User: The target is the phosphatidylglycerol/phosphatidylinositol transfer protein from Aspergillus.

Target sequence: MKVPYFLTFFAATVSSQNVVLGLPAGQNLAPGSSTVVQIQKPMTLTGSQEVTVVIGLSSCVEYKCYPAADTMGTILYIGPYDPEQHEYSQPPYQNITVTIPQAIPKGNAQLNLAHFSLVATSAWPYLETLNQTVLIV

Starting minibinder: GSEEEEEELKKQLMKLFKQLKKLIQAYAKAKKNGDDDDPKKLKKLQEMIQELIKKFMKISNEWKKANQ

Predicted complex (target, then binder):
Amino acid sequence: MKVPYFLTFFAATVSSQNVVLGLPAGQNLAPGSSTVVQIQKPMTLTGSQEVTVVIGLSSCVEYKCYPAADTMGTILYIGPYDPEQHEYSQPPYQNITVTIPQAIPKGNAQLNLAHFSLVATSAWPYLETLNQTVLIV
Amino acid sequence: GSEEEEEELKKQLMKLFKQLKKLIQAYAKAKKNGDDDDPKKLKKLQEMIQELIKKFMKISNEWKKANQ
């Protein structure tokens, strides 16, 4: 039995981040442009069934960046998350193309991810949020 | 926590999960049906989705802190 203890434990105390959020290296974002958001699914201590990801973008020019759980900002994507193996040296991932709102203020912003899944064999509902600070140019 | 507390937590989170799935499906349907012509509907759905995300994360995070 490779994982029976892990599945039992997970039903009670889910707290791990299951995905990694990223943009192509070295890119600032321009209003109205399209960019690729990569969401990787590395191996975690628990298994999961993918349900949905939500990608949002919030401006931080007027105030500090708020946590993604408090505001996702302008929604850029709501839909399935179906990571696929590409390179054997990388975890499975999905690239999602989003369009940056034309009206977003230049300056600091936060790319937000809400990742919704069912974890462990007991199918615990799990939602995690992640963020990445970006610069609108 | 107790078995009863964990079961109640799972019930609360599952209720939010079902509500969130319904709103996400409604958003996807509205987007497919020509969302540019009804921006008030999409905005309302986005706000409702955001509120449920916030509530779900609040409950989940408070439980995690109590069990550290």
């Amino acid at each position: 039995m490779k994982v029976p203890y892990f599945l039992t434990f997970f039903a009670a105390t889910v707290s791990s981040q299951n995905v990694v959020l990223g943009l192509p290296a070295g890119q600032n974002l321009a209003p109205g442009s399209s960019t690729v958001v990569q969401i990787q699914k590395p191996m975690t201590l628990t298994g999961s069934q993918e349900v949905t990801v939500v990608i949002g973008l919030s401006s931080c020019v007027e105030y500090k960046c708020y946590p993604a759980a408090d505001t996702m900002g302008t929604i850029l994507y709501i839909g399935p998350y179906d990571p696929e193996q590409h390179e054997y040296s990388q975890p499975p991932y999905q690239n999602i193309t989003v369009t940056i709102p034309q009206a977003i203020p230049k300056g600091n912003a936060q790319l937000n991810l809400a990742h919704f899944s069912l974890v462990a064999t007991s199918a615990w509902p799990y939602l995690e949020t992640l963020n990445q600070t970006v610069l609108i140019v | 926590g107790s078995e009863e507390e964990e079961e109640e937590l799972k019930k609360q989170l599952m209720k939010l999960f079902k509500q969130l799935k319904k709103l996400i499906q409604a958003y996807a349907k509205a987007k497919k049906n020509g969302d540019d012509d009804d921006p008030k509907k999409l905005k309302k759905l986005q706000e409702m989705i955001q509120e449920l995300i916030k509530k779900f994360m609040k409950i989940s995070n408070e439980w995690k802190k109590a069990n550290q």

Model: All structures and binding changes here are a computational model's predictions, not observations.

User: What do Q50I and K54W do in the binder's second helix?

Model: The variant is less likely to bind, by the model. Gln50 and Lys54 only graze the target's Ala69 to Gly73 stretch. The greasier pair yields no reliable pose, leaving the cause unclear.

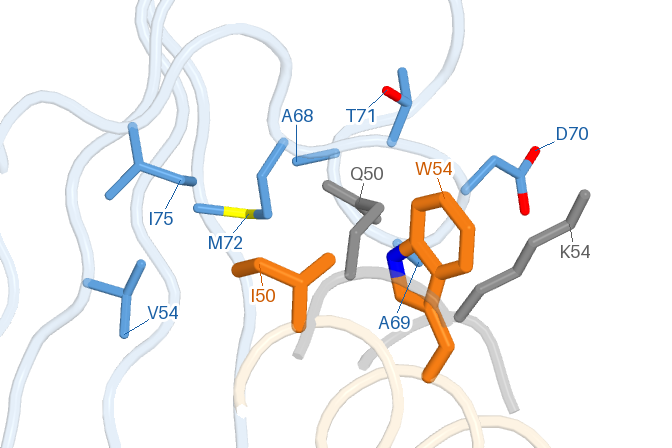
Q50I and K54W near target Asp70 and Thr71, with old side chains gray, new ones orange and target residues blue. Here and below, any dashes link polar atoms that lie close in one sampled model; some don't hold up in repeat predictions, and the text doesn't count them.

User: And E6R in the first helix, with F56M in the second?

Model: This is a poorer predicted binder. Glu6 only brushes target Trp124, whereas Phe56 rests against target Phe116, Pro125, Tyr126 and Leu127. Losing that ring may matter, but the variant's placement is too uncertain to tell.

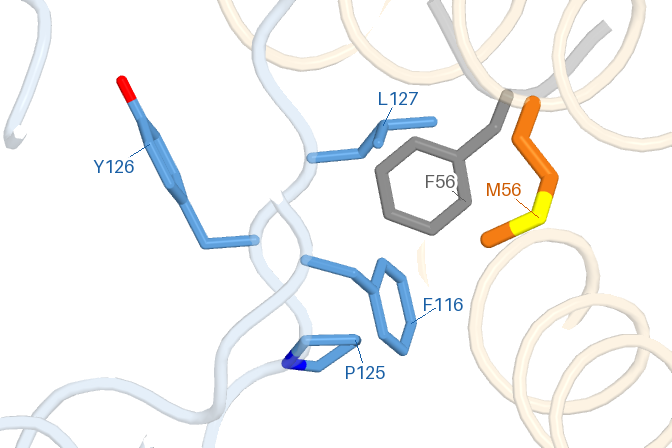
F56M beside target Phe116, Pro125, Tyr126 and Leu127.

User: What about A28R and Q46S, one on each helix?

Model: The modelled interaction gets stronger, making this the parent. Arg28 reaches target Ile78 and Gly79, where alanine made no lasting contact, while Ser46 largely gives up glutamine's contact with target Ile75. The longer reach plausibly helps, though the swaps aren't tested separately.

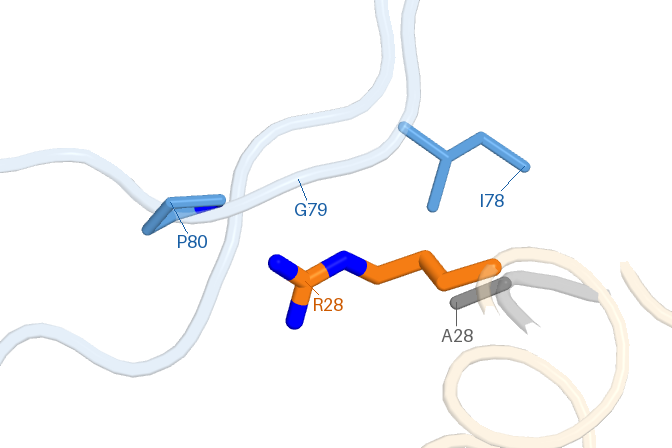
A28R near target Ile78 and Gly79.

User: How does K54R alone fare?

Model: It is expected to be a stronger binder and is kept. Lysine already lies against target Asp70. Arginine preserves the positive charge beside that acid and adds a hydrogen bond to its backbone, a likely source of the gain.

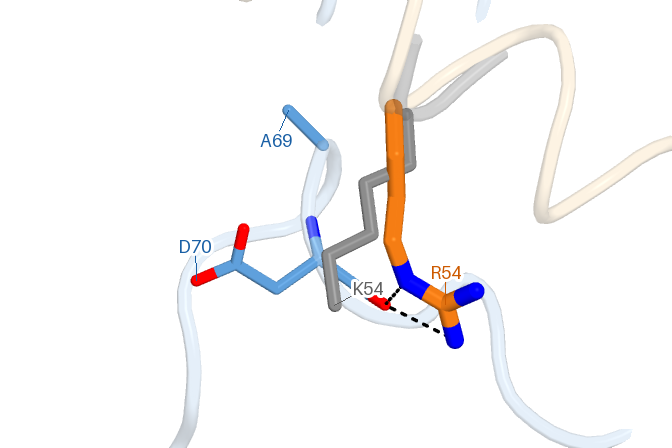
K54R beside target Ala69 and Asp70.

User: What happens with I53L and F56Q in the second helix?

Model: The variant is far inferior by the score, with no dependable pose. In the parent, Ile53 meets target Phe116 and Leu127, and Phe56 covers target Pro125 to Leu127. Polar glutamine probably suits this greasy surface poorly, though Leu53 may share the blame.

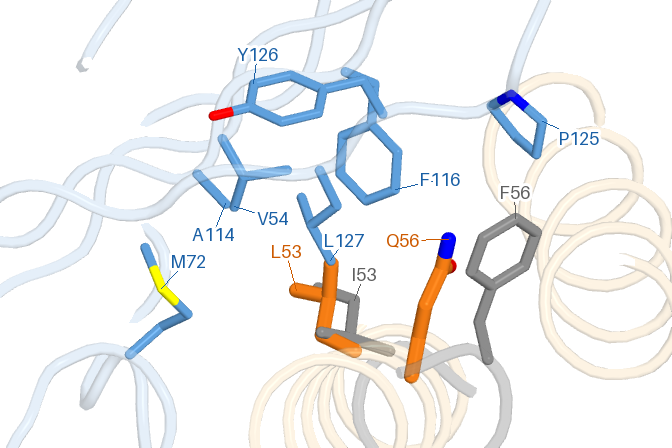
I53L and F56Q near target Phe116, Pro125 and Leu127.

User: And Q50D with K64M, along the same helix?

Model: This is a better predicted binder and becomes the parent. Gln50 hydrogen-bonds to the backbone of target Ala69 and Met72. Aspartate keeps the Met72 bond and trades the other for one to target Thr71, suggesting a good fit for a short acceptor. Met64 has no stable target contact, so its share is unknown.

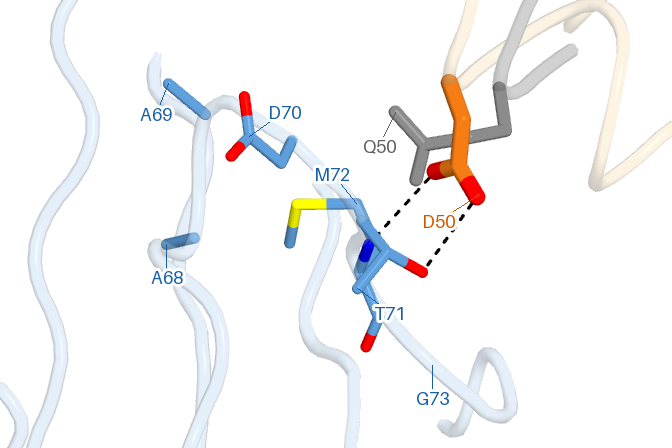
Q50D near target Ala69, Thr71 and Met72.

User: What about F56L with N67D, near the binder's end?

Model: The modelled interaction gets weaker. Leu56 still touches target Leu127 but loses Pro125 and Tyr126, so being hydrophobic seems insufficient here. Asp67 drops only faint contacts with target Lys2 and Pro4.

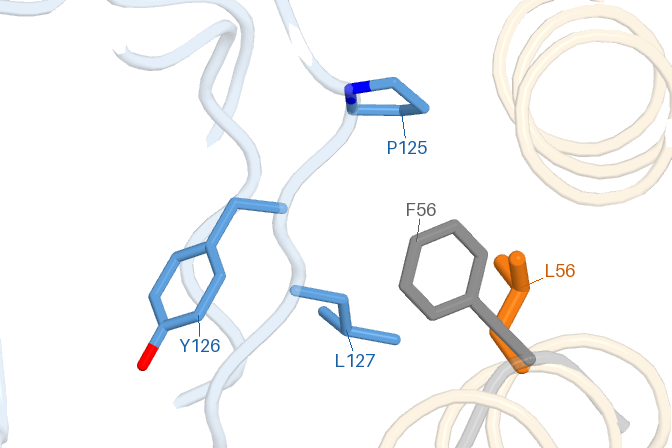
F56L beside target Pro125, Tyr126 and Leu127.

User: How do E6K and F17Y do in the first helix?

Model: The variant is much less likely to bind, by the model. Phe17 nestles among target Val51, Phe116, Ser117, Leu118 and Pro125; tyrosine retains only the last two, perhaps because its hydroxyl is hard to accommodate. Lys6 loses glutamate's marginal contacts, and binder Lys10 loses its hydrogen bond to target Ser122.

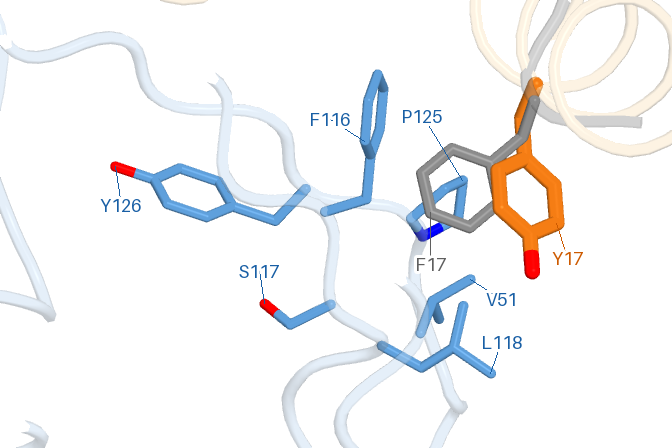
F17Y among target Val51, Phe116, Leu118 and Pro125.

User: Suppose F56L is paired with L9S in the first helix?

Model: That gives a much poorer predicted binder. Leu56 again reaches only target Leu127, and little Ser9 abandons leucine's contact with target Trp124. Thinning two hydrophobic contacts together could explain the large drop.

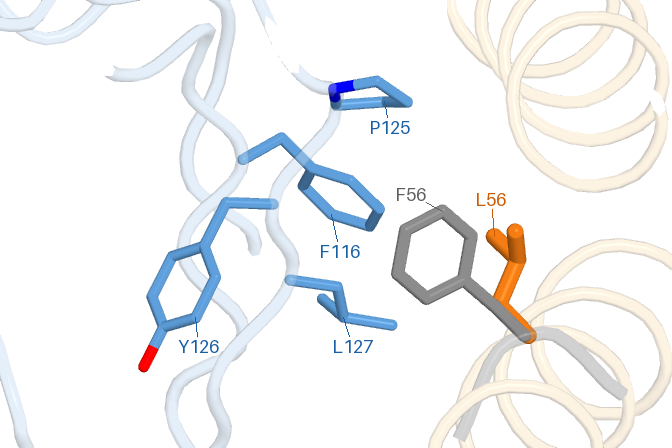
F56L near target Phe116, Pro125, Tyr126 and Leu127.

User: What of M57V and W63I in the second helix?

Model: The variant is expected to be a weaker binder. Val57 keeps methionine's contact with target Leu127 and adds Ala69, but Ile63 loses tryptophan's contact with target Leu7 and merely skims Trp124. Binder Lys10's hydrogen bond and some Phe17 contacts also vanish, suggesting a wider disturbance.

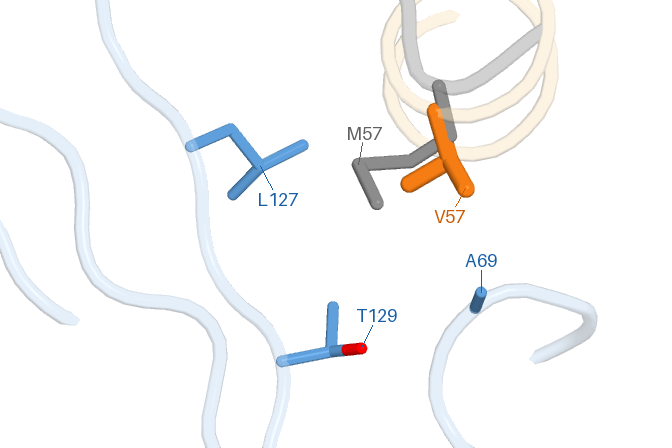
M57V near target Ala69 and Leu127.

User: And K10E by itself, in the first helix?

Model: The modelled interaction gets far weaker. Both side chains lie against target Trp124, but only lysine can donate a hydrogen bond to the backbone of target Ser122. Losing that bond and reversing the charge probably account for the fall.

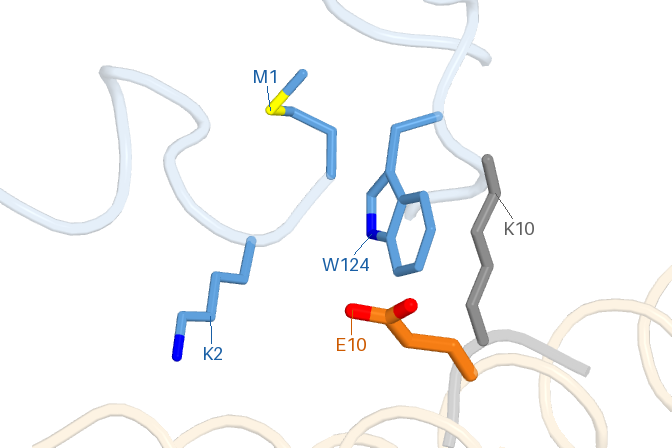
K10E near target Trp124, with the old binder overlaid on the new pose.

User: What about K10R, with I53M and S60Q in the second helix?

Model: The trio is superior by the score and carries forward. Arg10 preserves the bond to target Ser122 and the Trp124 contact. Met53 exchanges target Ala69 for Ala114 while keeping Met72, Phe116 and Leu127. Unlike the shorter serine, Gln60 reaches target Tyr126 and hydrogen-bonds to Leu127's backbone. Any of them could contribute.

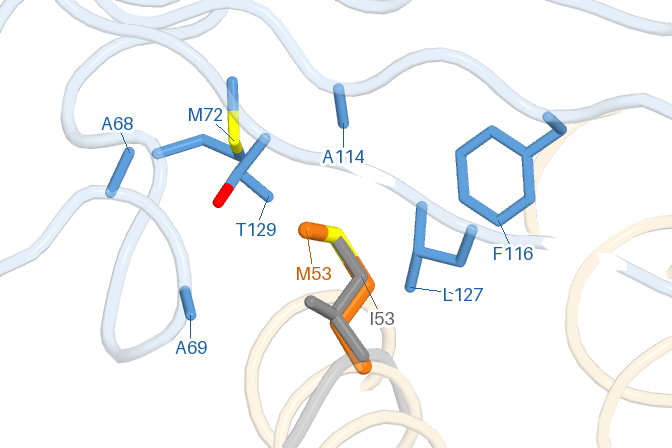
I53M among target Met72, Ala114, Phe116 and Leu127.

User: How do K21H and I49R fare, one on each helix?

Model: This is expected to be a far weaker binder. His21 loosens lysine's contact with target Val51, while Arg49 presses closer than isoleucine to target Ile75, putting charge beside a greasy residue. The binder shifts and Arg10 loses its bond to target Ser122, so the damage may be partly indirect.

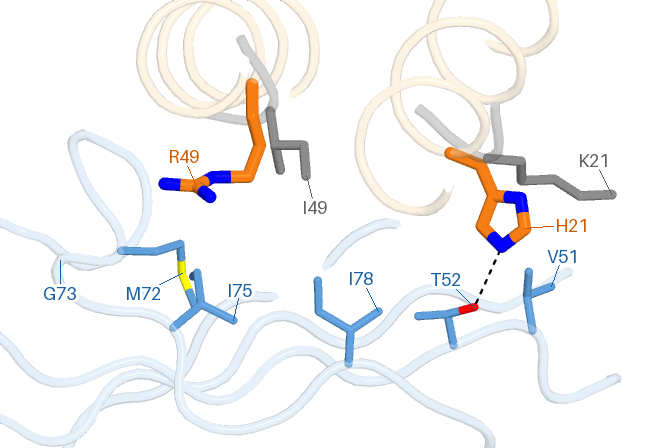
I49R and K21H near target Val51, Thr52 and Ile75.

User: And M53S with F56W?

Model: The variant is far inferior by the score. Trp56 keeps phenylalanine's partners and adds target Phe116, but Ser53 gives up methionine's close fit against target Met72, Ala114, Phe116 and Leu127. Binder Phe17 and Ile24 also lose target Phe116. Either a gap at 53 or crowding at 56 could be responsible.

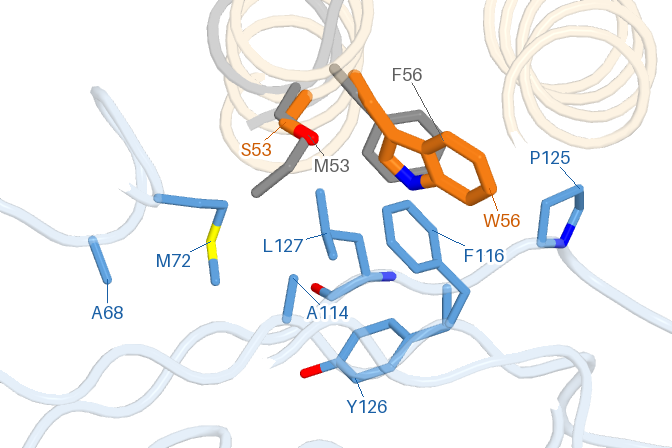
M53S and F56W near target Met72, Phe116 and Leu127.

User: What do L20S and K21M do in the first helix?

Model: The variant is more likely to bind, by the model, and becomes the parent. Ser20 still touches target Phe116, as leucine did. Met21 extends lysine's contact with target Val51 to Thr52 and Phe116. An uncharged, flexible chain plausibly suits this patch, though its effect isn't isolated.

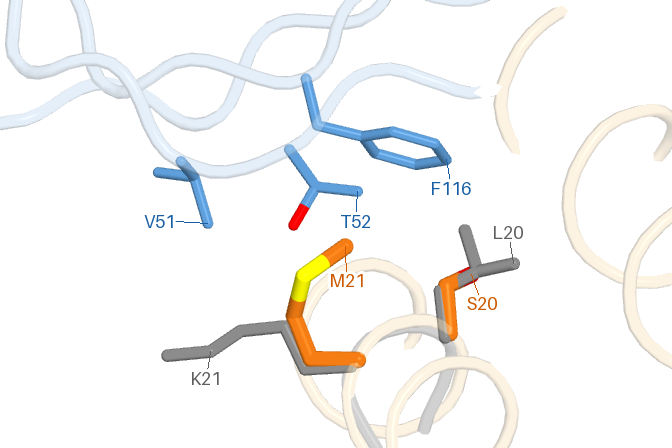
K21M and L20S beside target Val51, Thr52 and Phe116.

User: What about M57L alone?

Model: Predicted binding is about the same, so the parent stays. Leucine keeps the contact with target Leu127 and adds Ala69, apparently filling methionine's hydrophobic role equally well.

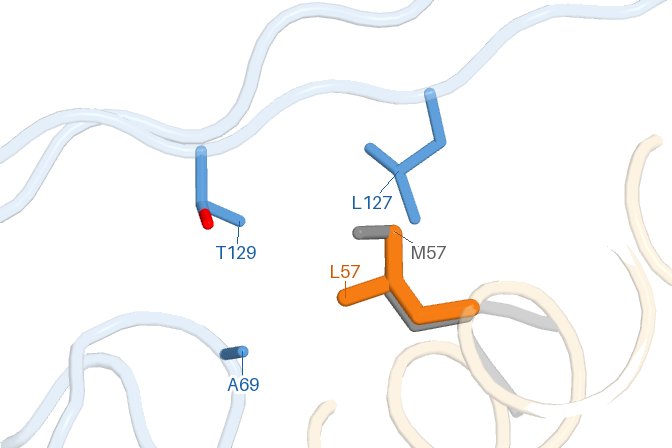
M57L near target Ala69 and Leu127.

User: And N61R, further along the second helix?

Model: The modelled interaction hardly changes, and the swap isn't kept. Asparagine has no lasting target contact, and arginine only grazes target Ala69, presumably too lightly to matter.

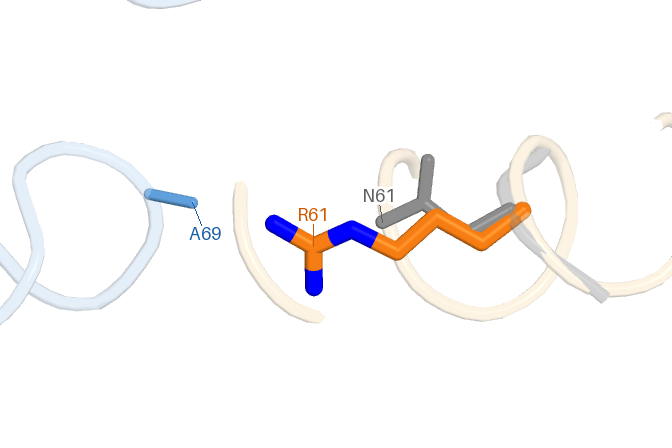
N61R near target Ala69.

User: How about E8R in the first helix?

Model: The variant is level with the parent by the score and isn't kept. Neither side chain consistently touches the target, which probably explains why this charge reversal is tolerated.

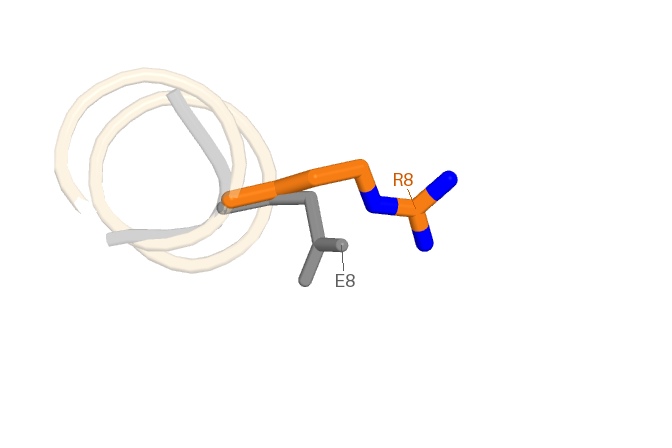
E8R with the old binder overlaid on the new pose and no target residue close enough to draw.

User: Which design is best overall?

Model: The one carrying K10R, L20S, K21M, A28R, Q46S, Q50D, I53M, K54R, S60Q and K64M. It is a far better predicted binder than the start, with a confidently modelled interface.

Its sequence: GSEEEEEELRKQLMKLFKQSMKLIQAYRKAKKNGDDDDPKKLKKLSEMIDELMRKFMKIQNEWMKANQ

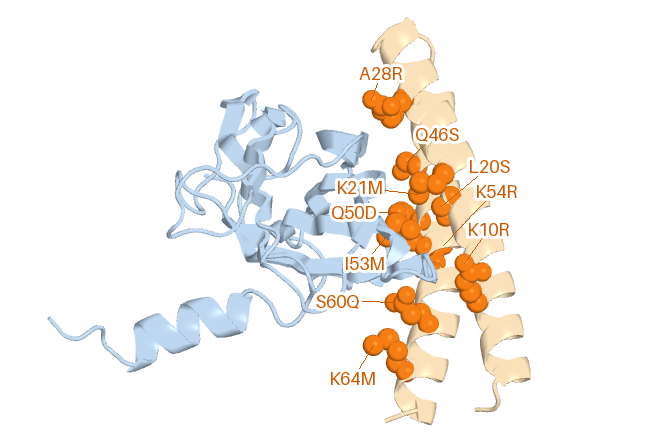
The final complex, with the target pale blue, the binder pale orange and side chains that differ from the start as orange spheres.

User: What does this target want from a binder?

Model: The predictions favor a hydrophobic core against the target's strands. Binder Phe17 and Phe56 supply rings around target Pro125, while Met21 and Met53 flank target Phe116. Methionine or leucine serves at binder position 57. Binder Leu9 and Leu13 cover target Trp124, and binder Ile24, Tyr27 and Arg28 meet target Ile78.

Around that core, they favor hydrogen bonds, mostly to the target's backbone: binder lysine or arginine at 10 to target Ser122, Arg28 to target Ile78, Asp50 to target Thr71 and Met72, Arg54 to target Asp70, and Gln60 to target Leu127.

The clearest thing to avoid is glutamate at binder position 10. Replacing either phenylalanine, or putting serine at 9 or 53, also looks risky, though those swaps always come with others. Arginine at the peripheral positions 8 and 61 offers no predicted gain.